Mutations of a 72-residue minibinder against a DUF4252 domain-containing protein

The target is a DUF4252 domain-containing protein from Ekhidna sp.

Target sequence: MKKFVLTVMILSITSLAFSQQVVSKYMDKYESDETFTKVSVSSKMFSLFSEMEGSEEDEKLFYDITSKLKGMKVIASEKVSSPKEMYDGAVSDVEKAGFEELMTVKDAEENVKISIREKGGIIEELILVAGGKEKFAMVSIYGEIDLKQISKLASLMRVNQLKYLENIDKAID

Starting binder sequence: MKKKKKKDDDDVDEIKKPVTKFLDVAFAVVKAKKDISSSSSSSSDFLYRFLKLVRSLIILIFSLIAKYLESQ

Here is the predicted structure of the unmutated complex.
Amino acid sequence: MKKFVLTVMILSITSLAFSQQVVSKYMDKYESDETFTKVSVSSKMFSLFSEMEGSEEDEKLFYDITSKLKGMKVIASEKVSSPKEMYDGAVSDVEKAGFEELMTVKDAEENVKISIREKGGIIEELILVAGGKEKFAMVSIYGEIDLKQISKLASLMRVNQLKYLENIDKAID
Amino acid sequence: MKKKKKKDDDDVDEIKKPVTKFLDVAFAVVKAKKDISSSSSSSSDFLYRFLKLVRSLIILIFSLIAKYLESQ
């Protein structure tokens, strides 16, 4: 009878929806693989955006959106031997974690899927999975995500679209 | 001599261009992390560059989402 009580307690713990982020599972799986790089960005780092952003409407909205985030995690490699298999497996793992697909883009060389998980009408996590020739990337942004604010920001950014594209090109350099 | 552009369909080009930029920025973020780990230097310069890359990555992701939502 004591073994049955222990078994029920273990099952009860797992039924509390104990779960690890998919991106964290991938970071653990590839911890010793030096071809993979892992980046974690904390909410404290997002607070530093207030020191970079000015007083323009789009800059203030970007800070407002990112100040509600708890973090961002990235795992990526440019030396993946089976990138399609890794991409397909990651997409399957994301689906099994209860995410809903938001979009997919495919071409001859690259696949990208963005998925979201909601709770109470609030998106709590967004995952982007990308695969290409010898490349794999997974990005998780989590916290409190508001698609209406994102759409508003994108509208403001279209007024200055050339500026944003040039800034991205400079950041890569 | 440039890489030749694919045949253009306006809607497809708008989505695919951000995807290409996304991968470039994502790997720039990864490379910036490696550079910090392999060298000790002025932390404020590397932190500022890293923050700019993270901001660019987030902006690209948001741009992809917004363009999709507008096409619905």
């Amino acid at each position: 009878m004591k073994k049955f009580v222990l078994t029920v307690m273990i099952l009860s713990i797992t039924s509390l929806a104990f779960s690890q982020q998919v991106v964290s599972k991938y970071m653990d799986k590839y911890e010793s693989d030096e071809t993979f790089t892992k980046v974690s960005v904390s909410s404290k780092m997002f607070s530093l955006f207030s020191e970079m952003e000015g007083s323009e409407e789009d800059e203030k909205l970007f800070y407002d959106i990112t100040s509600k985030l708890k973090g961002m995690k990235v795992i990526a490699s440019e030396k993946v031997s089976s990138p399609k298999e890794m991409y397909d497996g990651a997409v399957s793992d994301v689906e099994k974690a209860g995410f809903e697909e938001l979009m997919t883009v495919k071409d001859a060389e690259e696949n990208v899927k963005i998925s979201i998980r909601e709770k109470g009408g609030i998106i709590e996590e967004l995952i982007l999975v990308a695969g290409g020739k010898e490349k794999f990337a997974m990005v998780s942004i989590y916290g409190e995500i508001d698609l209406k604010q994102i759409s508003k920001l994108a509208s403001l950014m279209r007024v200055n679209q050339l500026k944003y594209l040039e800034n991205i090109d400079k950041a890569i350099d | 001599m440039k890489k030749k552009k694919k045949k253009d369909d306006d809607d497809v080009d708008e989505i695919k261009k951000p995807v290409t930029k996304f991968l470039d920025v994502a790997f720039a973020v990864v490379k910036a992390k490696k550079d910090i780990s392999s060298s000790s230097s002025s932390s404020s310069d590397f932190l500022y560059r890293f923050l700019k890359l993270v901001r660019s990555l987030i902006i690209l992701i948001f741009s992809l989402i917004a363009k999709y939502l507008e096409s619905q």

Nothing here has been measured; every structure and every outcome is a computed prediction.

The first design combines L47V, K52L and A66R in the binder's second helix and is a poorer predicted binder than the start, which remains the running best. V47 stays at the fringe of the interface, and L52 rests against target M52 as the lysine does. R66 keeps the contact with target A154 but brings a positive charge close to target R158. Repulsion is a plausible cause, although the mutations are not tested separately.

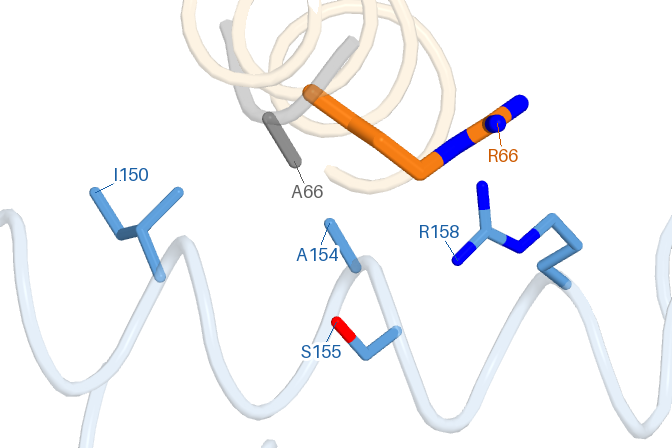
A66R near target I150, A154, S155 and R158, with the old side chain in gray, the new one in orange and target residues in blue. Dashes in these pictures mark polar contacts in a single prediction; some don't hold up in repeat predictions, and the text doesn't count them.

Y48F, also in the second helix, is predicted to be neutral and is not kept. Without its hydroxyl, the ring no longer holds a steady contact with target M52, which suggests that this contact contributes little.

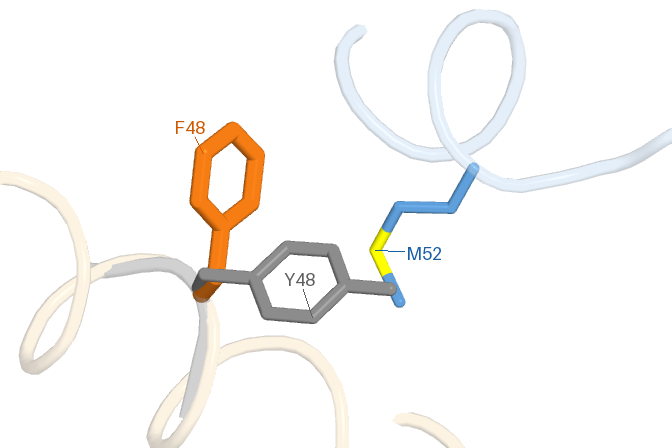
Y48F beside target M52.

Shortening a nearby side chain with L51V leaves the prediction about level, and the running best stands. Valine retains the leucine's contacts with target M45, L48 and M52 and also meets target F49. This nonpolar patch appears to accept either aliphatic residue.

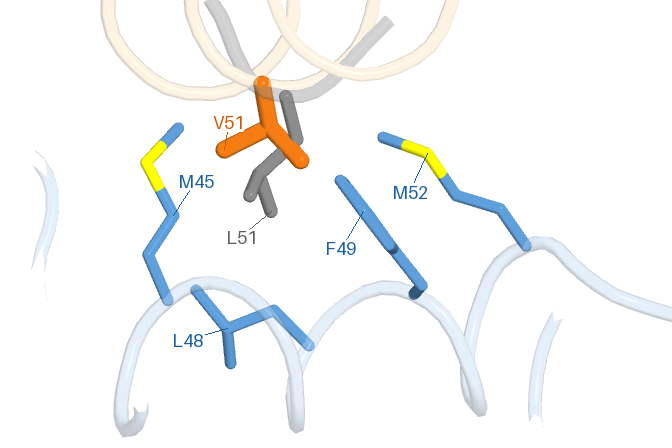
L51V among target M45, L48, F49 and M52.

A design with K34E in the first helix and L53F and L69V in the second comes out behind in the prediction. In the running best, K34 hydrogen-bonds to target T37, L53 lies against target A171, and L69 grazes target L147 and S151. The variant cannot be placed reliably on the target, so its contacts are unknown and the loss cannot be assigned to one mutation.

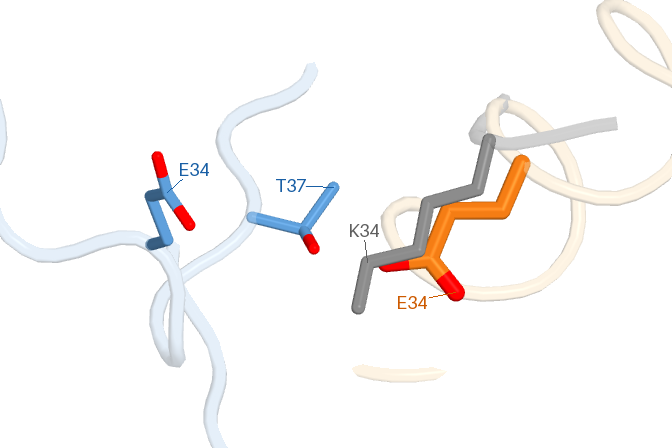
K34E near target E34 and T37, with the variant superimposed on the earlier design's pose.

S56Q with E70N, both in the second helix, gives neither a predicted gain nor a loss, and the pair is set aside. The longer Q56 settles against target N167 and A171, where serine only skims the surface. N70 gives up the glutamate's salt bridge to target R158 and merely brushes target S151. The changes may offset each other, or both may matter little.

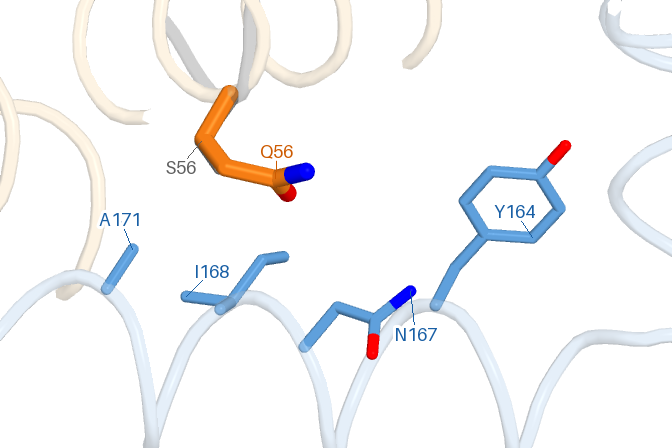
S56Q with target Y164, N167, I168 and A171.

Together, K31Q, R49A and L53F are predicted to be deleterious. Position 31, in the first helix, has no stable partner before or after. In the second helix, A49 loses the arginine's faint contact with target D173, and F53 loses the leucine's contact with target A171. Binder I58 also draws away from target F49 and T66. L53F is shared with an earlier losing design, which casts suspicion on the bulkier ring without isolating its effect.

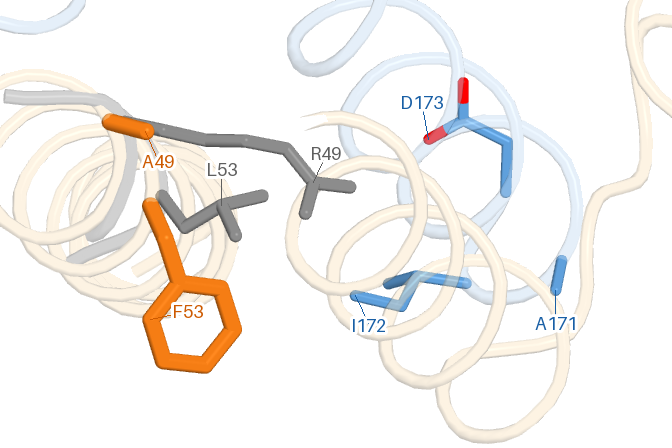
L53F and R49A near target A171, I172 and D173.

With K21H in the first helix, the design is about as good a predicted binder as the running best and does not replace it. The lysine's salt bridge to target D169 gives way to histidine packing against target I172. The charge pair seems dispensable, or the new packing makes up for it.

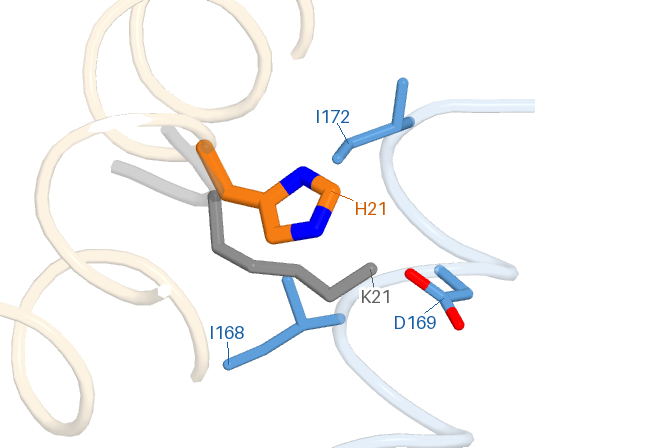
K21H beside target I168, D169 and I172.

F50W, in the second helix, makes no appreciable difference to the prediction and is not retained. Tryptophan covers target V39, V41 and M45, just as phenylalanine does. The site apparently has room for a larger aromatic ring but offers it no new partner.

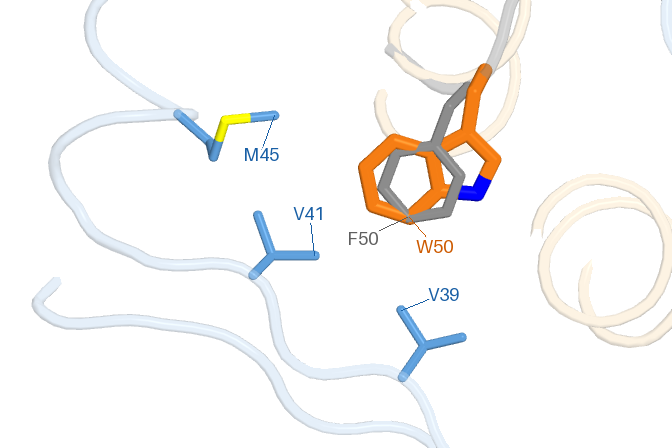
F50W against target V39, V41 and M45.

Exchanging one basic residue in each helix, K33R and R55K, is predicted to be neutral, so the start is still the running best. R33 stays against target V39 but lacks the lysine's hydrogen bond to the backbone of target K38. K55 keeps the packing with target F49 and F62 but lacks the salt bridge to target E53. Neither polar interaction looks essential.

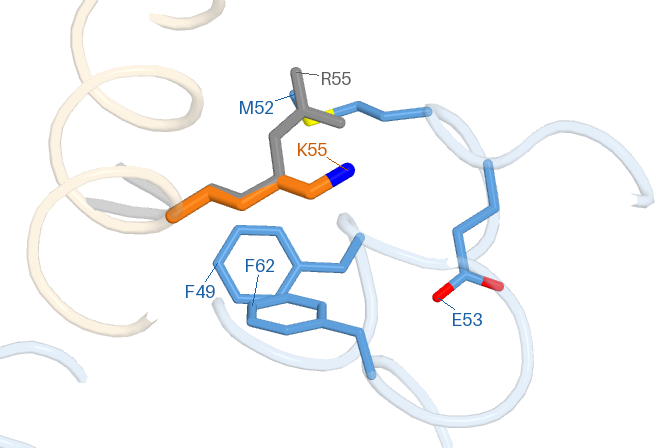
R55K with target F49, M52, E53 and F62.

R55V on its own produces a predicted loss. The model finds no dependable binding arrangement, so the valine's contacts cannot be described. Since lysine is tolerated without the salt bridge, one inference is that position 55 needs a long, flexible side chain to lie across target F49 and F62. Positive charge, or valine's weaker preference for helices, may also matter.

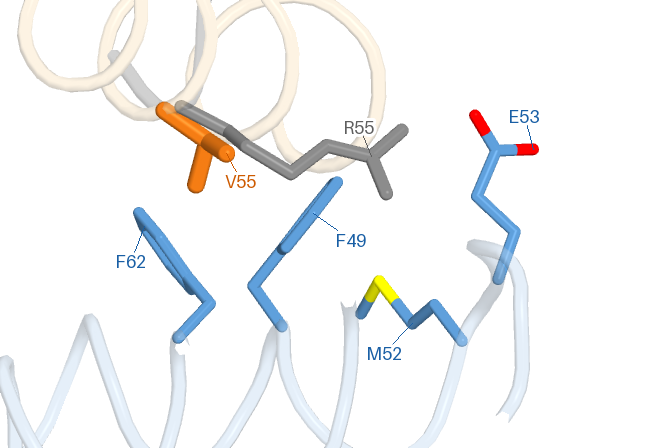
R55V with target F49, M52, E53 and F62.

V19A and K31R, both in the first helix, yield a better predicted binder, which becomes the running best. V19 presses against target V105 and V112, whereas A19 sits only lightly by these residues and target D107 and E110. Its binder neighbor T20 gains a hydrogen bond to target E110. R31 forms a salt bridge to target E78, where the lysine has no steady partner. Either mutation, or both, could account for the gain.

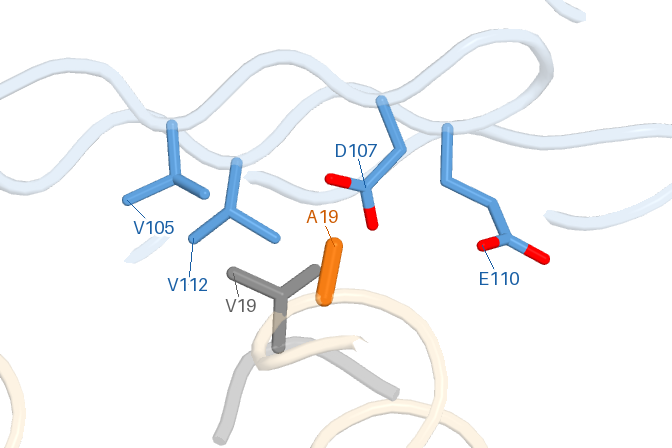
V19A near target V105, D107, E110 and V112.

Adding I59K in the second helix brings a predicted gain and is carried forward. Lysine contacts target F62, M157 and Y164 just as isoleucine does, presumably through its aliphatic stem, so the local contacts do not explain the result. The differences lie in the first helix, where binder P18 meets target V105, T20 hydrogen-bonds to target D107, and F22 reaches target V112. A small shift in how the binder sits may be responsible.

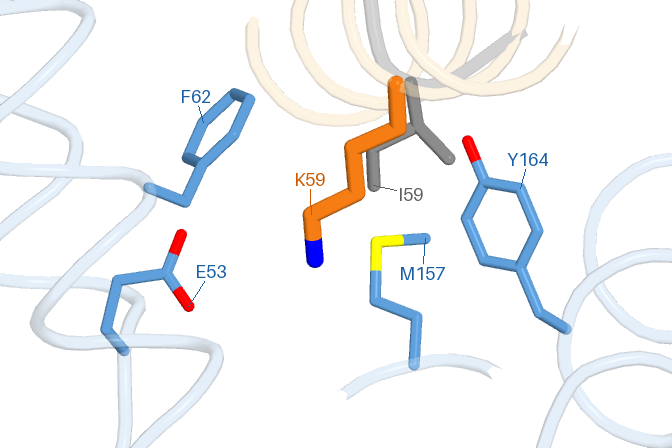
I59K with target E53, F62, M157 and Y164.

The pair R31V and F50L comes out far behind in the prediction. V31 cannot form the salt bridge to target E78, and the smaller L50 keeps target M45 but no longer reaches target V39 or V41. Binder P18 and A19 also lose their hold on target V105 and D107, respectively. Each mutation removes an interaction, so their shares of the loss are unresolved.

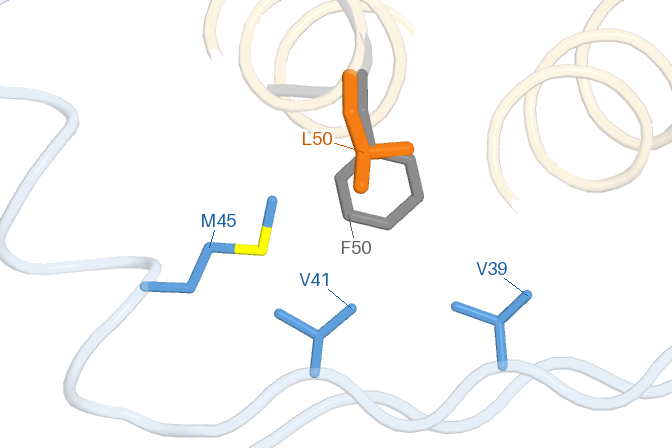
F50L with target V39, V41 and M45.

M1S at the amino terminus, with S63A and E70N in the second helix, is predicted to be beneficial, and all three enter the running best. Position 1 has no lasting contact, and position 63 trades a glancing contact with target M157 for one with target A154. E70 has no stable partner by this stage, while N70 hydrogen-bonds to target S151. That bond is a plausible contributor, but E70N is never tested alone and its earlier pairing with S56Q is neutral.

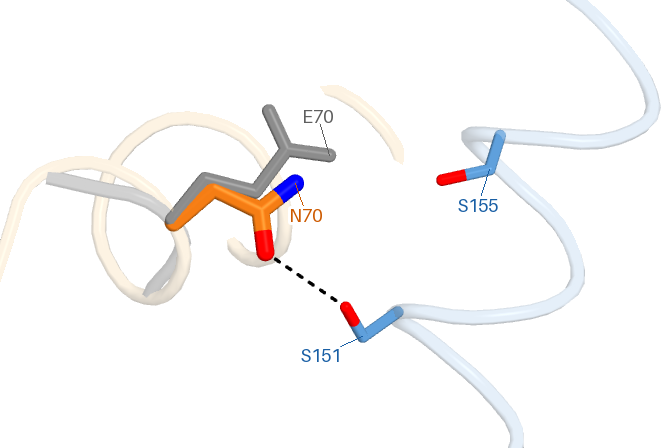
E70N beside target S151 and S155.

Combining K33M, R55Y and A66G makes a poorer predicted binder. M33 loosens from target V39, and G66 from target S151. Y55 keeps target F62 and picks up target F46 and Y63, but loses target F49 and M52 along with the salt bridge to target E53. The rigid ring may fit less well than a flexible basic chain, and glycine may weaken the helix, but this design cannot separate those effects.

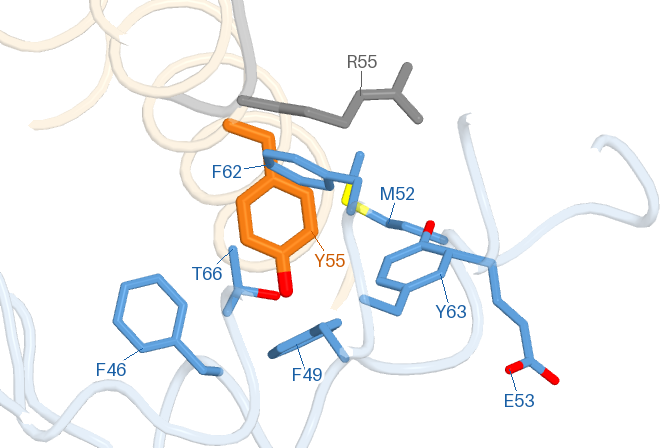
R55Y among target F46, F49, M52, E53, F62, Y63 and T66.

A19V, which restores the starting residue, causes a large predicted loss. In the running best, A19 nestles against target V105, D107, E110 and N111 and makes a backbone hydrogen bond to target D107. Valine returns to target V105 and V112, while binder T20 loses its hydrogen bonding to target D107 and P18 leaves target V105. This single mutation shows that alanine matters in this background, probably because its small size lets the helix approach the target loop closely enough for hydrogen bonding.

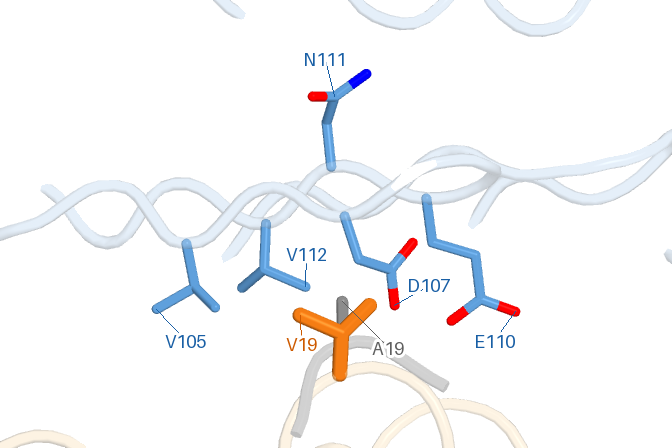
A19V with target V105, D107, E110, N111 and V112.

V54P, within the second helix, is predicted to be strongly deleterious. V54 sits against target V41 and M72, whereas the proline variant has no trustworthy placement on the target. Proline lacks the backbone amide hydrogen that a helix needs, so it probably distorts a segment carrying much of the interface.

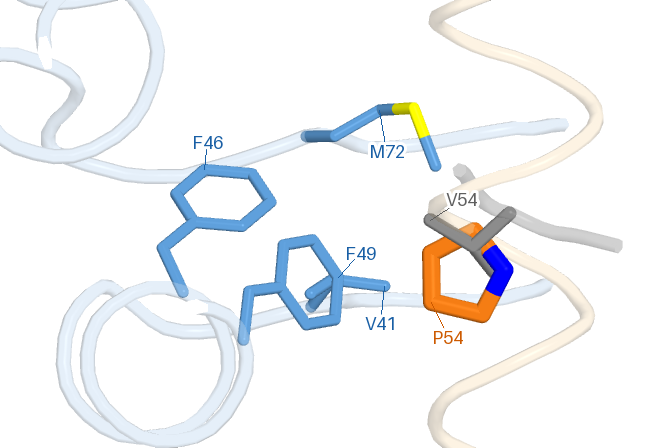
V54P with target V41, F46, F49 and M72.

P18L in the first helix with L51F in the second falls behind the running best in the prediction. F51 contacts target M45, L48 and M52 as leucine does. L18, however, leaves target V105 and only grazes target Q161, and binder A19 parts from target D107 and E110. The pattern suggests a displaced first helix, although either mutation could contribute.

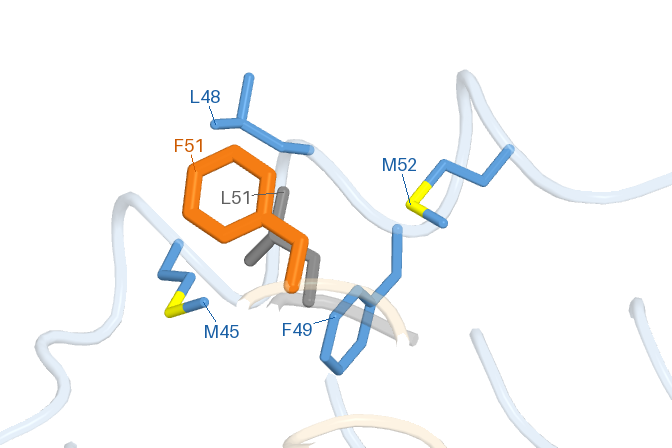
L51F among target M45, L48, F49 and M52.

The best design overall carries M1S, V19A, K31R, I59K, S63A and E70N. It is a far better predicted binder than the start, and its interface is modelled with confidence.

Final binder sequence: SKKKKKKDDDDVDEIKKPATKFLDVAFAVVRAKKDISSSSSSSSDFLYRFLKLVRSLIKLIFALIAKYLNSQ

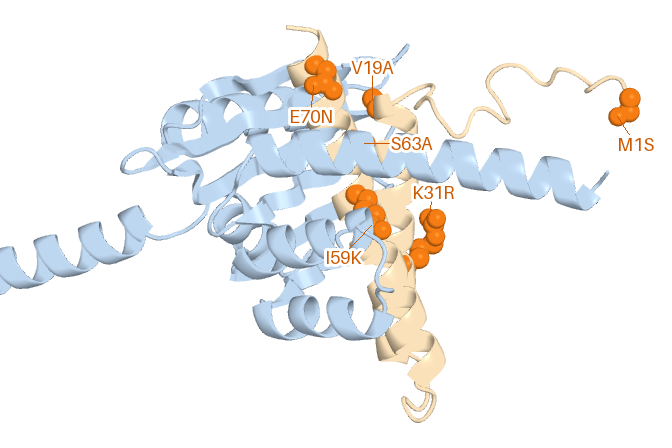
The whole final complex, with the target in pale blue, the binder in pale orange and side chains that differ from the start as orange spheres.

Against this target, the predictions favor two helices presenting a broad nonpolar surface. In the first helix, binder F22 and F27 lie on the target's strands, near V112, L128 and V139 and near A76, respectively. In the second, binder F50, L51, V54, L57 and I58 cover the region around target V41, M45, F49 and M72, while binder I61, F62, I65 and Y68 extend the interface toward target L102, L126, I141 and I150. Most of these positions are never mutated, so their importance is inferred from contacts alone. Position 50 accepts phenylalanine or tryptophan, and position 51 leucine or valine.

Around that core, the clearest predicted preference is for a small residue at binder position 19, where alanine accompanies hydrogen bonding to the target's D107 and E110 loop. The predictions also favor a long basic side chain at position 55 and lysine over isoleucine at position 59. Arginine at 31, facing target E78, and asparagine at 70, facing target S151, belong to favored combinations, though neither is isolated.

The predictions argue against valine at binder positions 19 and 55 and against proline at 54. With less certainty, because other mutations accompany them, they also discourage a positive charge at 66 beside target R158, phenylalanine at 53, replacing P18 with leucine, and giving up the aromatic ring at 50 together with the salt bridge from 31.